User: A histidine, the first of an adjacent pair in a strand, marks this site on the DUF4911 domain-containing protein from Actinomycetota. How does this antibody Fv meet it?

Target: MPDRTTYEIVIRGRPSARLLRPLLDDFTFEHHDDGTTGLIGPVTDTAHLHGLLAHLASVNAEVISIAPLTDQSDHRPRSATP

Starting Fv: VH: QVQLVQSGAEVKKPGSSVKVSCKASGYTENIYVDSWVRQAPGQGLEYLGIIYVHSGRINYNEKFKGRVTITADKSTSTAYMELSSLRSEDTAVYYCARRPLLKNSSDYGMEVWGQGTMVTVSS VL: DVVMTQSPLSLPVTLGQPASISCRSSQSLLDWLEITQLYWFQQRPGQSPRRLIYKVSNRDSGVPDRFSGSGSGTDFTLKISRVEAEDVGVYYCMQRVQRPYTFGQGTKLEIK

Structure prediction before any mutation:
């Protein structure tokens, strides 16, 4: 499988789920107290990321930030048992 | 699987603070939302707040008027809830709970709860 | 705050018979993404709560198929098709449409 990276894309306001869902079915939407919305989900490669951003631009979504997310299990002990 | 283990029971005096820990163990490749919920004896369930583990974003229940603080320590996989200016009505069992955020994961239909921490506030 | 009202609050049931628990919310639980944010929890005596149903009708992993959820808008129902002894406990509905998230007052299910 290609290497996947989870990204958070933050946009201003609340997007129309109807317009975005077919392209972002694998994304979770998180509405923030500051009025922005987080779009969190898997990105398979650079072309995929650019396609997502092009779609957001086509619906006039204002992107505030884009960042890969760190794996929360990084601090778990590596297997010390056989 | 994922387990949440909480710190032990506490007996506190009014006006003091309590800090309850919640350590996650097991494989945790998903991104999670952690919740803190309490239950007074013989009563129902009440949310204190939530933390989005990936970003550190927190939403508190305003009922607690800034008395609750939720934090996390990624290096130890441990979340904390601190309640200050304790009153007798804060006597309750305090729970942490964890649910997956990403809906394309095999564990999406799972929510895990800690065993609970009894906090007794008495003079 | 969204008020969640359960009925009945006490539900004695004969083993093997169906049970039905009602939950009504003070406002629609349909969120801005058109997802209905209604959840059901079970708390067996002396245990932590356990989520049974997410988003109205989806059973959590390991939940028996005798449990089913239904409803829309402000009216929701949890059904147990055949009550077993292990089903004794308190059942809560809960909403995640508006912060703070709130629970119903609970329905205590007992075997009569």
């Amino acid at each position: 499988m290609p290497d996947r990276t989870t990204y958070e894309i933050v946009i201003r306001g609340r997007p129309s789920a109807r317009l975005l869902r077919p392209l972002l079915d694998d994304f979770t939407f998180e509405h923030h107290d500051d009025g922005t919305t987080g779009l969190i989900g898997p990105v398979t490669d650079t072309a995929h990321l650019h396609g997502l951003l092009a779609h957001l631009a086509s619906v006039n979504a204002e992107v505030i930030s884009i960042a890969p997310l760190t794996d929360q299990s990084d601090h778990r002990p590596r297997s010390a048992t056989p | 699987q994922v387990q949440l283990v909480q710190s032990g029971a506490e007996v506190k005096k009014p006006g003091s603070s309590v800090k309850v820990s919640c350590k996650a163990s097991g494989y945790t490749e998903n991104i999670y939302v952690d919740s803190w919920v309490r239950q007074a004896p013989g009563q129902g369930l009440e949310y204190l707040g939530i933390i989005y583990v990936h970003s550190g974003r927190i939403n508190y229940n305003e009922k607690f008027k800034g008395r609750v603080t939720i934090t996390a320590d990624k290096s130890t996989s441990t979340a904390y809830m601190e309640l200050s200016s304790l009153r007798s009505e804060d006597t309750a069992v305090y729970y942490c709970a964890r649910r997956p955020l990403l809906k394309n994961s095999s564990d999406y239909g799972m929510e895990v709860w800690g065993q609970g921490t009894m906090v007794t506030v008495s003079s | 705050d969204v008020v969640m009202t359960q009925s009945p609050l006490s539900l004695p049931v004969t083993l093997g018979q169906p049970a039905s628990i009602s939950c009504r919310s003070s406002q629609s639980l349909l969120d801005w993404l058109e997802i209905t944010q209604l959840y059901w929890f079970q708390q067996r005596p002396g245990q932590s709560p356990r989520r049974l149903i997410y988003k109205v009708s989806n059973r959590d992993s390991g939940v028996p198929d005798r449990f089913s959820g239904s409803g829309s808008g402000t009216d929701f129902t949890l059904k147990i098709s055949r009550v077993e002894a292990e089903d004794v406990g308190v059942y809560y509905c809960m909403q995640r449409v508006q912060r703070p998230y709130t629970f119903g007052q609970g329905t205590k299910l007992e075997i009569k």

Reply: That is target H31: VL W32 rests against it and VL R99 hydrogen-bonds to its backbone. Numbering is sequential along each chain, and residues without VH or VL are the target's. The structures and binding effects here, however plausible, are computed rather than measured.

User: What does VH L101I with VL R99Q do?

Reply: VH L101 touches T28 and holds it through a backbone hydrogen bond, while VL R99, besides bonding to H31, forms a salt bridge with D33. The mutant ranks worse, so the start remains the template. It has no reliable pose, and neither substitution can be singled out.

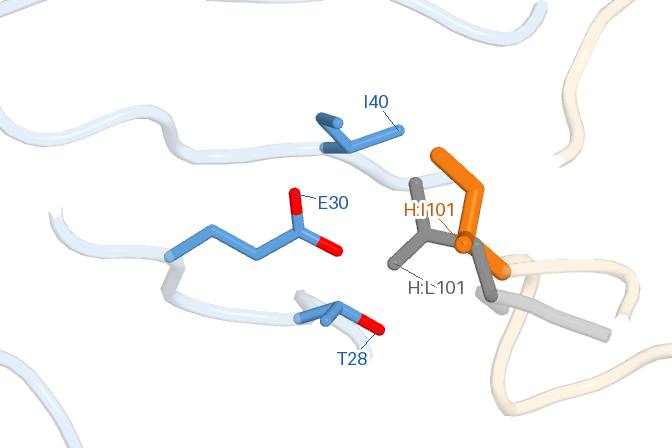
VH L101I near T28, E30 and I40, with the old side chain gray, the new orange and target residues blue. Throughout, dashed lines are the polar contacts of just the one model drawn; the description keeps to bonds found in a majority of the models.

User: And VH E29S with VH H54Y?

Reply: VH E29 has no lasting contact, and VH H54, in CDR-H2, lies against I40 and L69. Computed binding goes up, making this the template. VH Y54 keeps both contacts and adds E8, while VH S29 grazes D71. Elsewhere, VH N30 engages Q72 and VH R99 pairs with E30. A larger ring may cover the surface better, or removing a charge near D71 may ease repulsion.

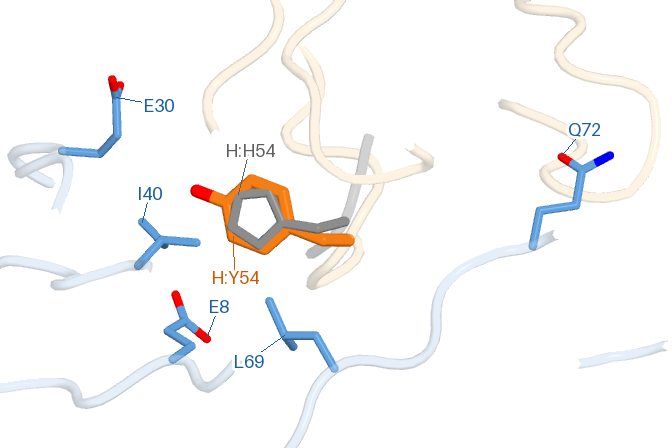
VH H54Y near E8, I40 and L69.

User: What about VL R99Y?

Reply: This CDR-L3 arginine now bonds to the H31 backbone and leans on D33. The mutant is a better predicted binder and becomes the template. Tyrosine stays against D33, although hydrogen bonds from VH N30 to Q72 and VH N59 to D33 disappear. The contacts do not explain the gain.

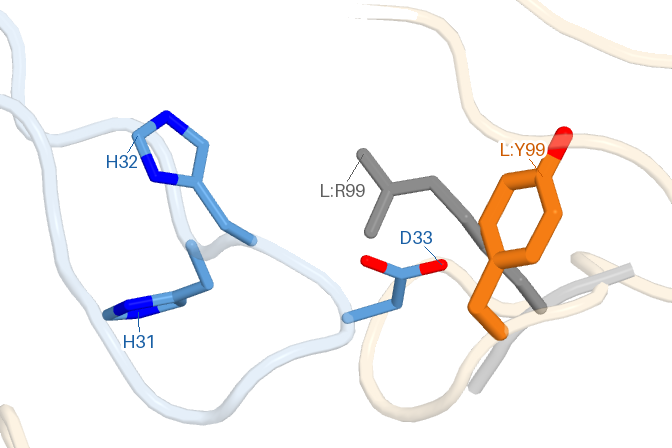
VL R99Y beside H31, H32 and D33.

User: How does VH P100D with VL W32N fare?

Reply: VH P100 makes no steady contact. VL W32, in CDR-L1, nestles among R14, P15, L20, H31 and T37, hydrogen-bonding to H31. The pair is predicted to weaken binding and is dropped. The asparagine bonds to the backbones of R14, P15 and A17, the aspartate finds no partner, and VH Y52 and VL D31 lose their bonds to H31. Lost ring packing or a looser CDR-H3 without proline could be responsible.

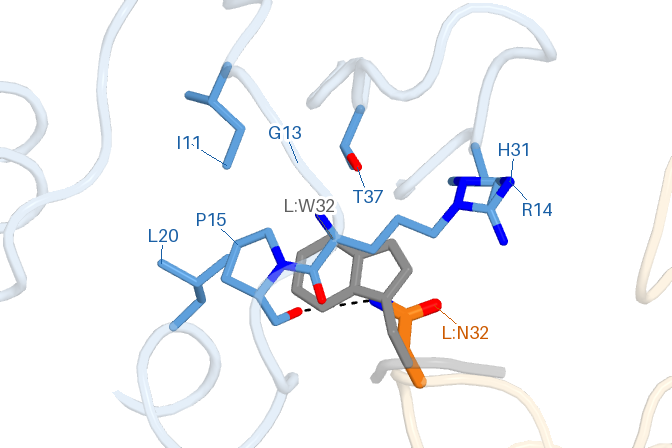
VL W32N among R14, P15, L20, H31 and T37.

User: And VH L101Q with VL I35W?

Reply: VH L101 bonds to T28 through its backbone and touches E30, while VL I35 has no regular partner. Computed binding goes down sharply, and the template stays. No dependable pose emerges, so contacts cannot show why.

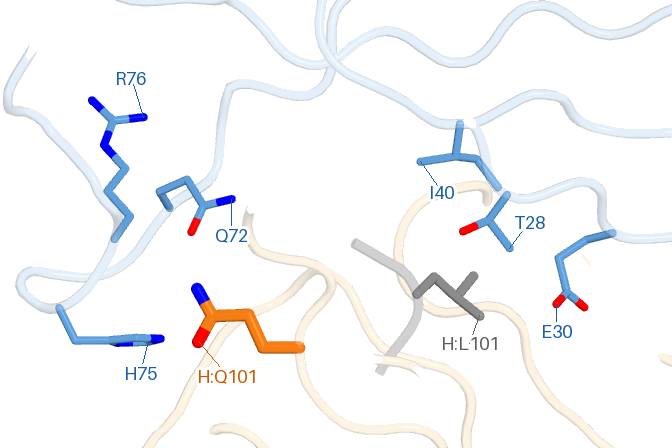
VH L101Q laid onto the template's pose, near T28, E30 and I40.

User: What happens with VH V33Y and VH K103V?

Reply: VH V33 brushes E30. VH K103 lies against F27 and hydrogen-bonds to the backbones of L24 and F27. This mutant ranks far worse and is set aside. Its pose is uncertain. Valine cannot replace lysine's side-chain bonds, and tyrosine might crowd E30, so either could contribute.

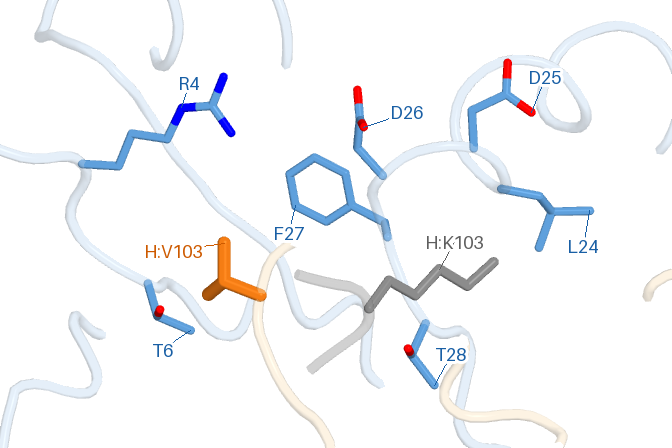
VH K103V laid onto the template's pose, near L24, D25, D26 and F27.

User: What about VL E34D?

Reply: VL E34 touches A17 and forms a salt bridge with R21, both helical residues. Computed binding is about the same, and the template keeps glutamate. The shorter aspartate loses the bridge and only skims A17, suggesting that the bridge adds little.

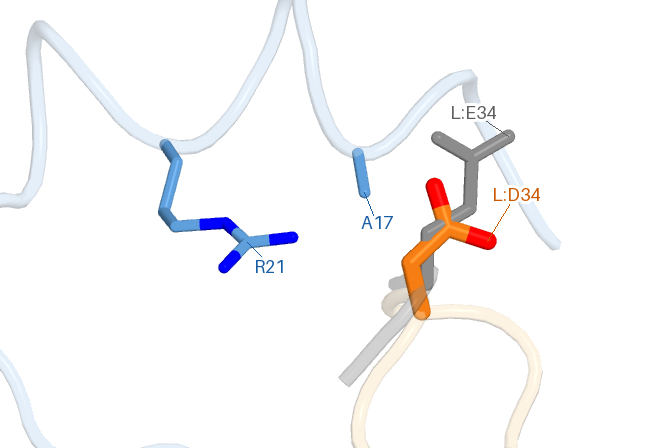
VL E34D beside A17 and R21.

User: And VL D60A?

Reply: This CDR-L2 aspartate has no persistent target contact. The ranking hardly moves, and the template stands. Alanine makes no contact either, which probably explains the tolerance, although VH L102 picks up D71.

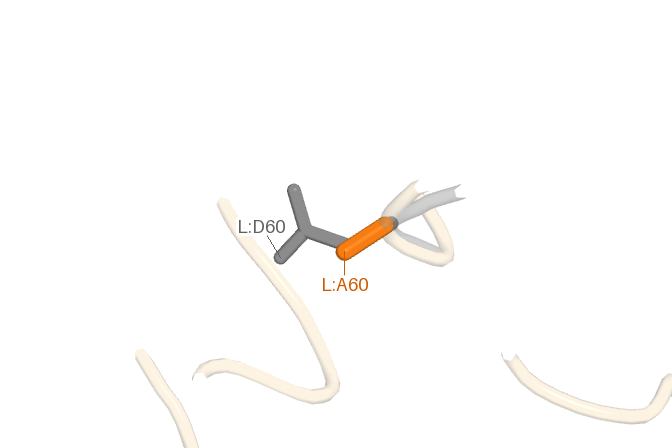
VL D60A, with no target residue close enough to draw.

User: What does VH L102Q do?

Reply: VH L102, in CDR-H3, lightly touches T6 and I40. The mutant ranks about level and is not kept. Glutamine hydrogen-bonds to T6 and VH K103 gains the D25 backbone, but VH Y52 loses its bond to H31. These changes may cancel.

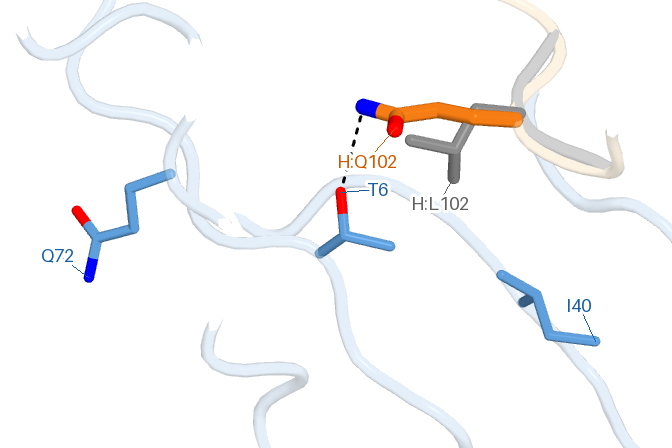
VH L102Q near T6, I40 and Q72.

User: How about VH Y52H?

Reply: VH Y52, in CDR-H2, rests on E30 and H32 and bonds to the H31 backbone. The substitution is predicted to strengthen binding and joins the template. Histidine keeps both packing contacts and hydrogen-bonds to E30 instead. VH S29 also bonds to D71, VH N59 regains D33, and VL W32 reaches I11. A compact ring that donates a hydrogen bond probably suits the acidic E30.

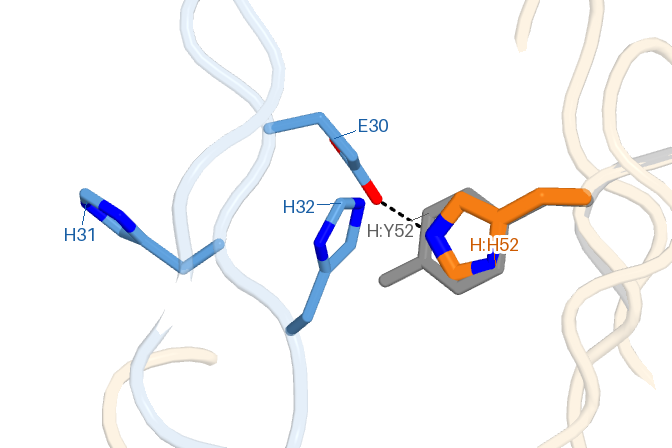
VH Y52H beside E30, H31 and H32.

User: And VL W32F?

Reply: The tryptophan contacts I11, R14, P15, L20, H31 and T37, now hydrogen-bonding to T37. Predicted binding holds about steady, with no change of template. Phenylalanine gives up I11, L20 and that bond, while VH N30 gains the T70 backbone. A smaller ring appears sufficient.

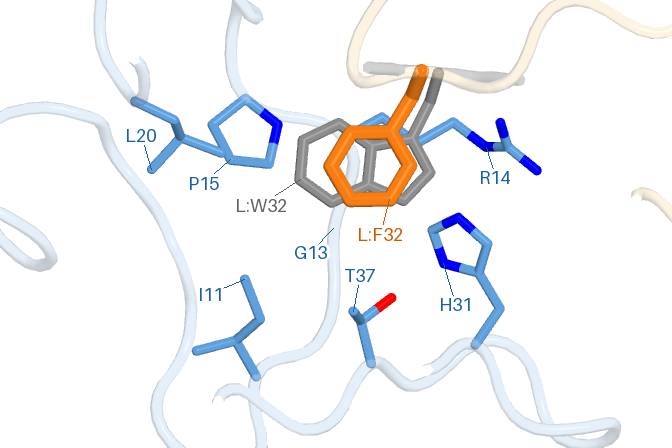
VL W32F among R14, P15, H31 and T37.

User: What about VL L33M?

Reply: VL L33 sits against F29 and H31, its backbone bonded to R21. The mutant is a comparable predicted binder and is not carried forward. Methionine retains F29 and R21 and trades H31 for A17. VH K103 shifts from L24 toward D25 and D26, and VH S29 loses its D71 bond. Either hydrophobic side chain seems able to cover F29.

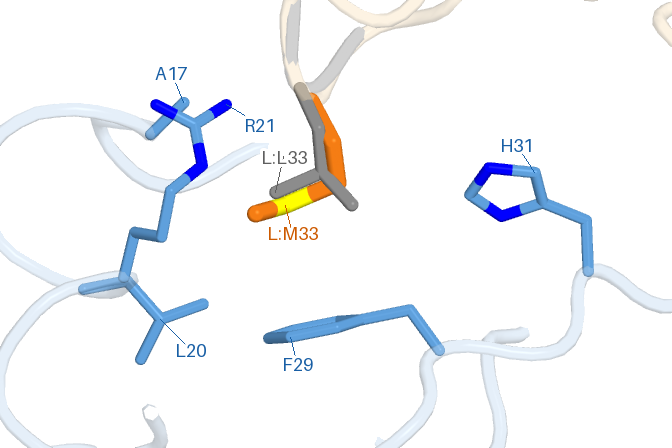
VL L33M near A17, R21, F29 and H31.

User: What does VL I35W do alone?

Reply: VL I35 just reaches L24. Computed binding is essentially unchanged, so isoleucine stays. Tryptophan settles against R21 and F29 without evident benefit. This points to VH L101Q as the likelier cause of their joint drop, though the template has since changed.

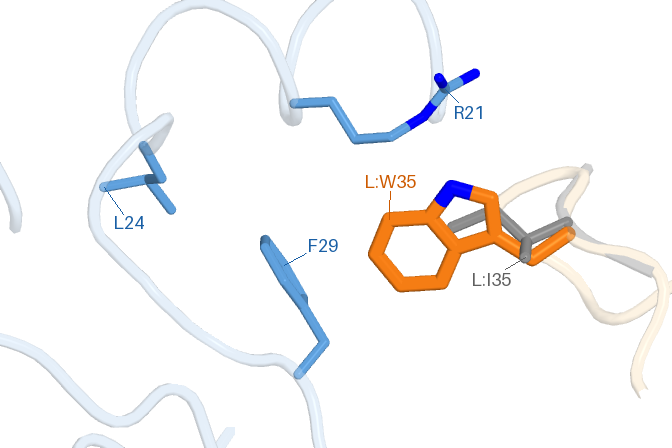
VL I35W near R21, L24 and F29.

User: And VH L102I with VL L33I?

Reply: VH L102 touches T6 and D71, while VL L33 meets F29, H31 and R21. The pair ranks about the same, and neither is kept. VH I102 retains T6, and VL I33 contacts A17, L20 and F29. Both positions seem tolerant of altered branching.

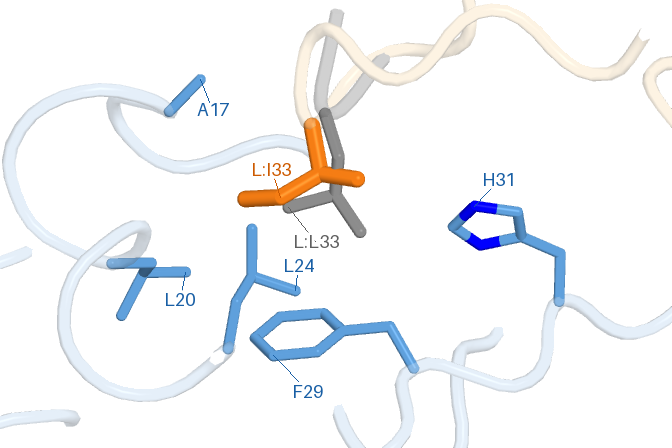
VL L33I near A17, L20 and F29.

User: How does VL W32N fare alone?

Reply: The tryptophan spans I11, R14, P15, L20, H31 and T37. Computed binding changes little, and the template is retained. Asparagine touches only R14. Other contacts rearrange: VL L33 gains P15, VL E34 loses A17, VH Y54 loses E8, and VH K103 moves toward D25 and D26. The large ring thus looks dispensable, and the earlier paired loss may reflect VH P100D, the combination or the different template.

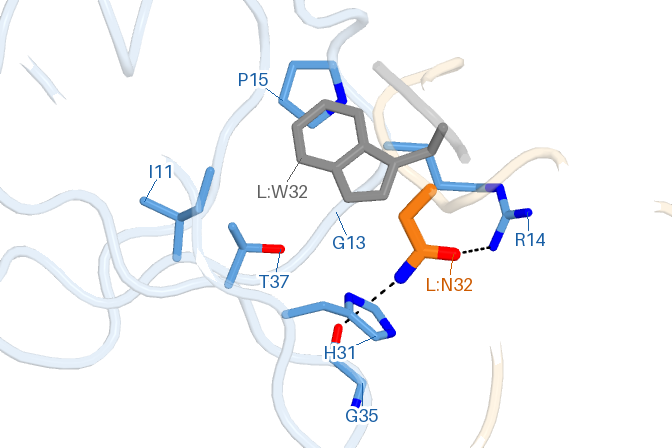
VL W32N near R14, P15, H31 and T37.

User: Which design ranks best overall?

Reply: The template carrying VH E29S, VH Y52H, VH H54Y and VL R99Y. It is a far better predicted binder than the start, with a confidently modelled interface.

Its sequence: VH: QVQLVQSGAEVKKPGSSVKVSCKASGYTSNIYVDSWVRQAPGQGLEYLGIIHVYSGRINYNEKFKGRVTITADKSTSTAYMELSSLRSEDTAVYYCARRPLLKNSSDYGMEVWGQGTMVTVSS VL: DVVMTQSPLSLPVTLGQPASISCRSSQSLLDWLEITQLYWFQQRPGQSPRRLIYKVSNRDSGVPDRFSGSGSGTDFTLKISRVEAEDVGVYYCMQRVQYPYTFGQGTKLEIK

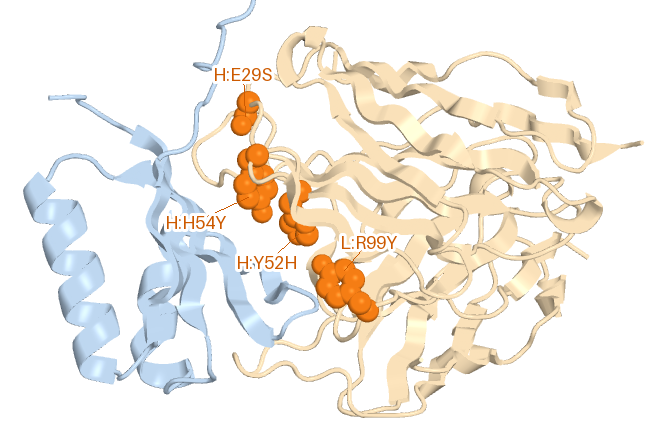
The whole complex, with the target pale blue, the binder pale orange and side chains differing from the start as orange spheres.

User: What does this target want from a binder?

Reply: The predictions favor a grip along T28 to D33. That means histidine at VH 52 hydrogen-bonding to E30, with VH R99 supplying a salt bridge, and tyrosine at VL 99 against D33. They also favor tyrosine at VH 54 over E8, I40 and L69 together with a small polar serine at VH 29 near D71, though these are supported only as a pair.

In CDR-H3, they favor keeping leucine at VH 101 against T28, lysine at VH 103 for backbone hydrogen bonds, and proline at VH 100. Replacing these looks risky, as does adding bulk at VH 33, although all that evidence comes from double mutants.

CDR-L1 covers H31 and the helical patch more forgivingly: leucine, methionine or isoleucine serves at VL 33 against F29, and VL 32, VL 34 and VL 35 tolerate changes in size, while VH 102 accepts a polar side chain. Extra contacts alone are no reason to expect stronger binding.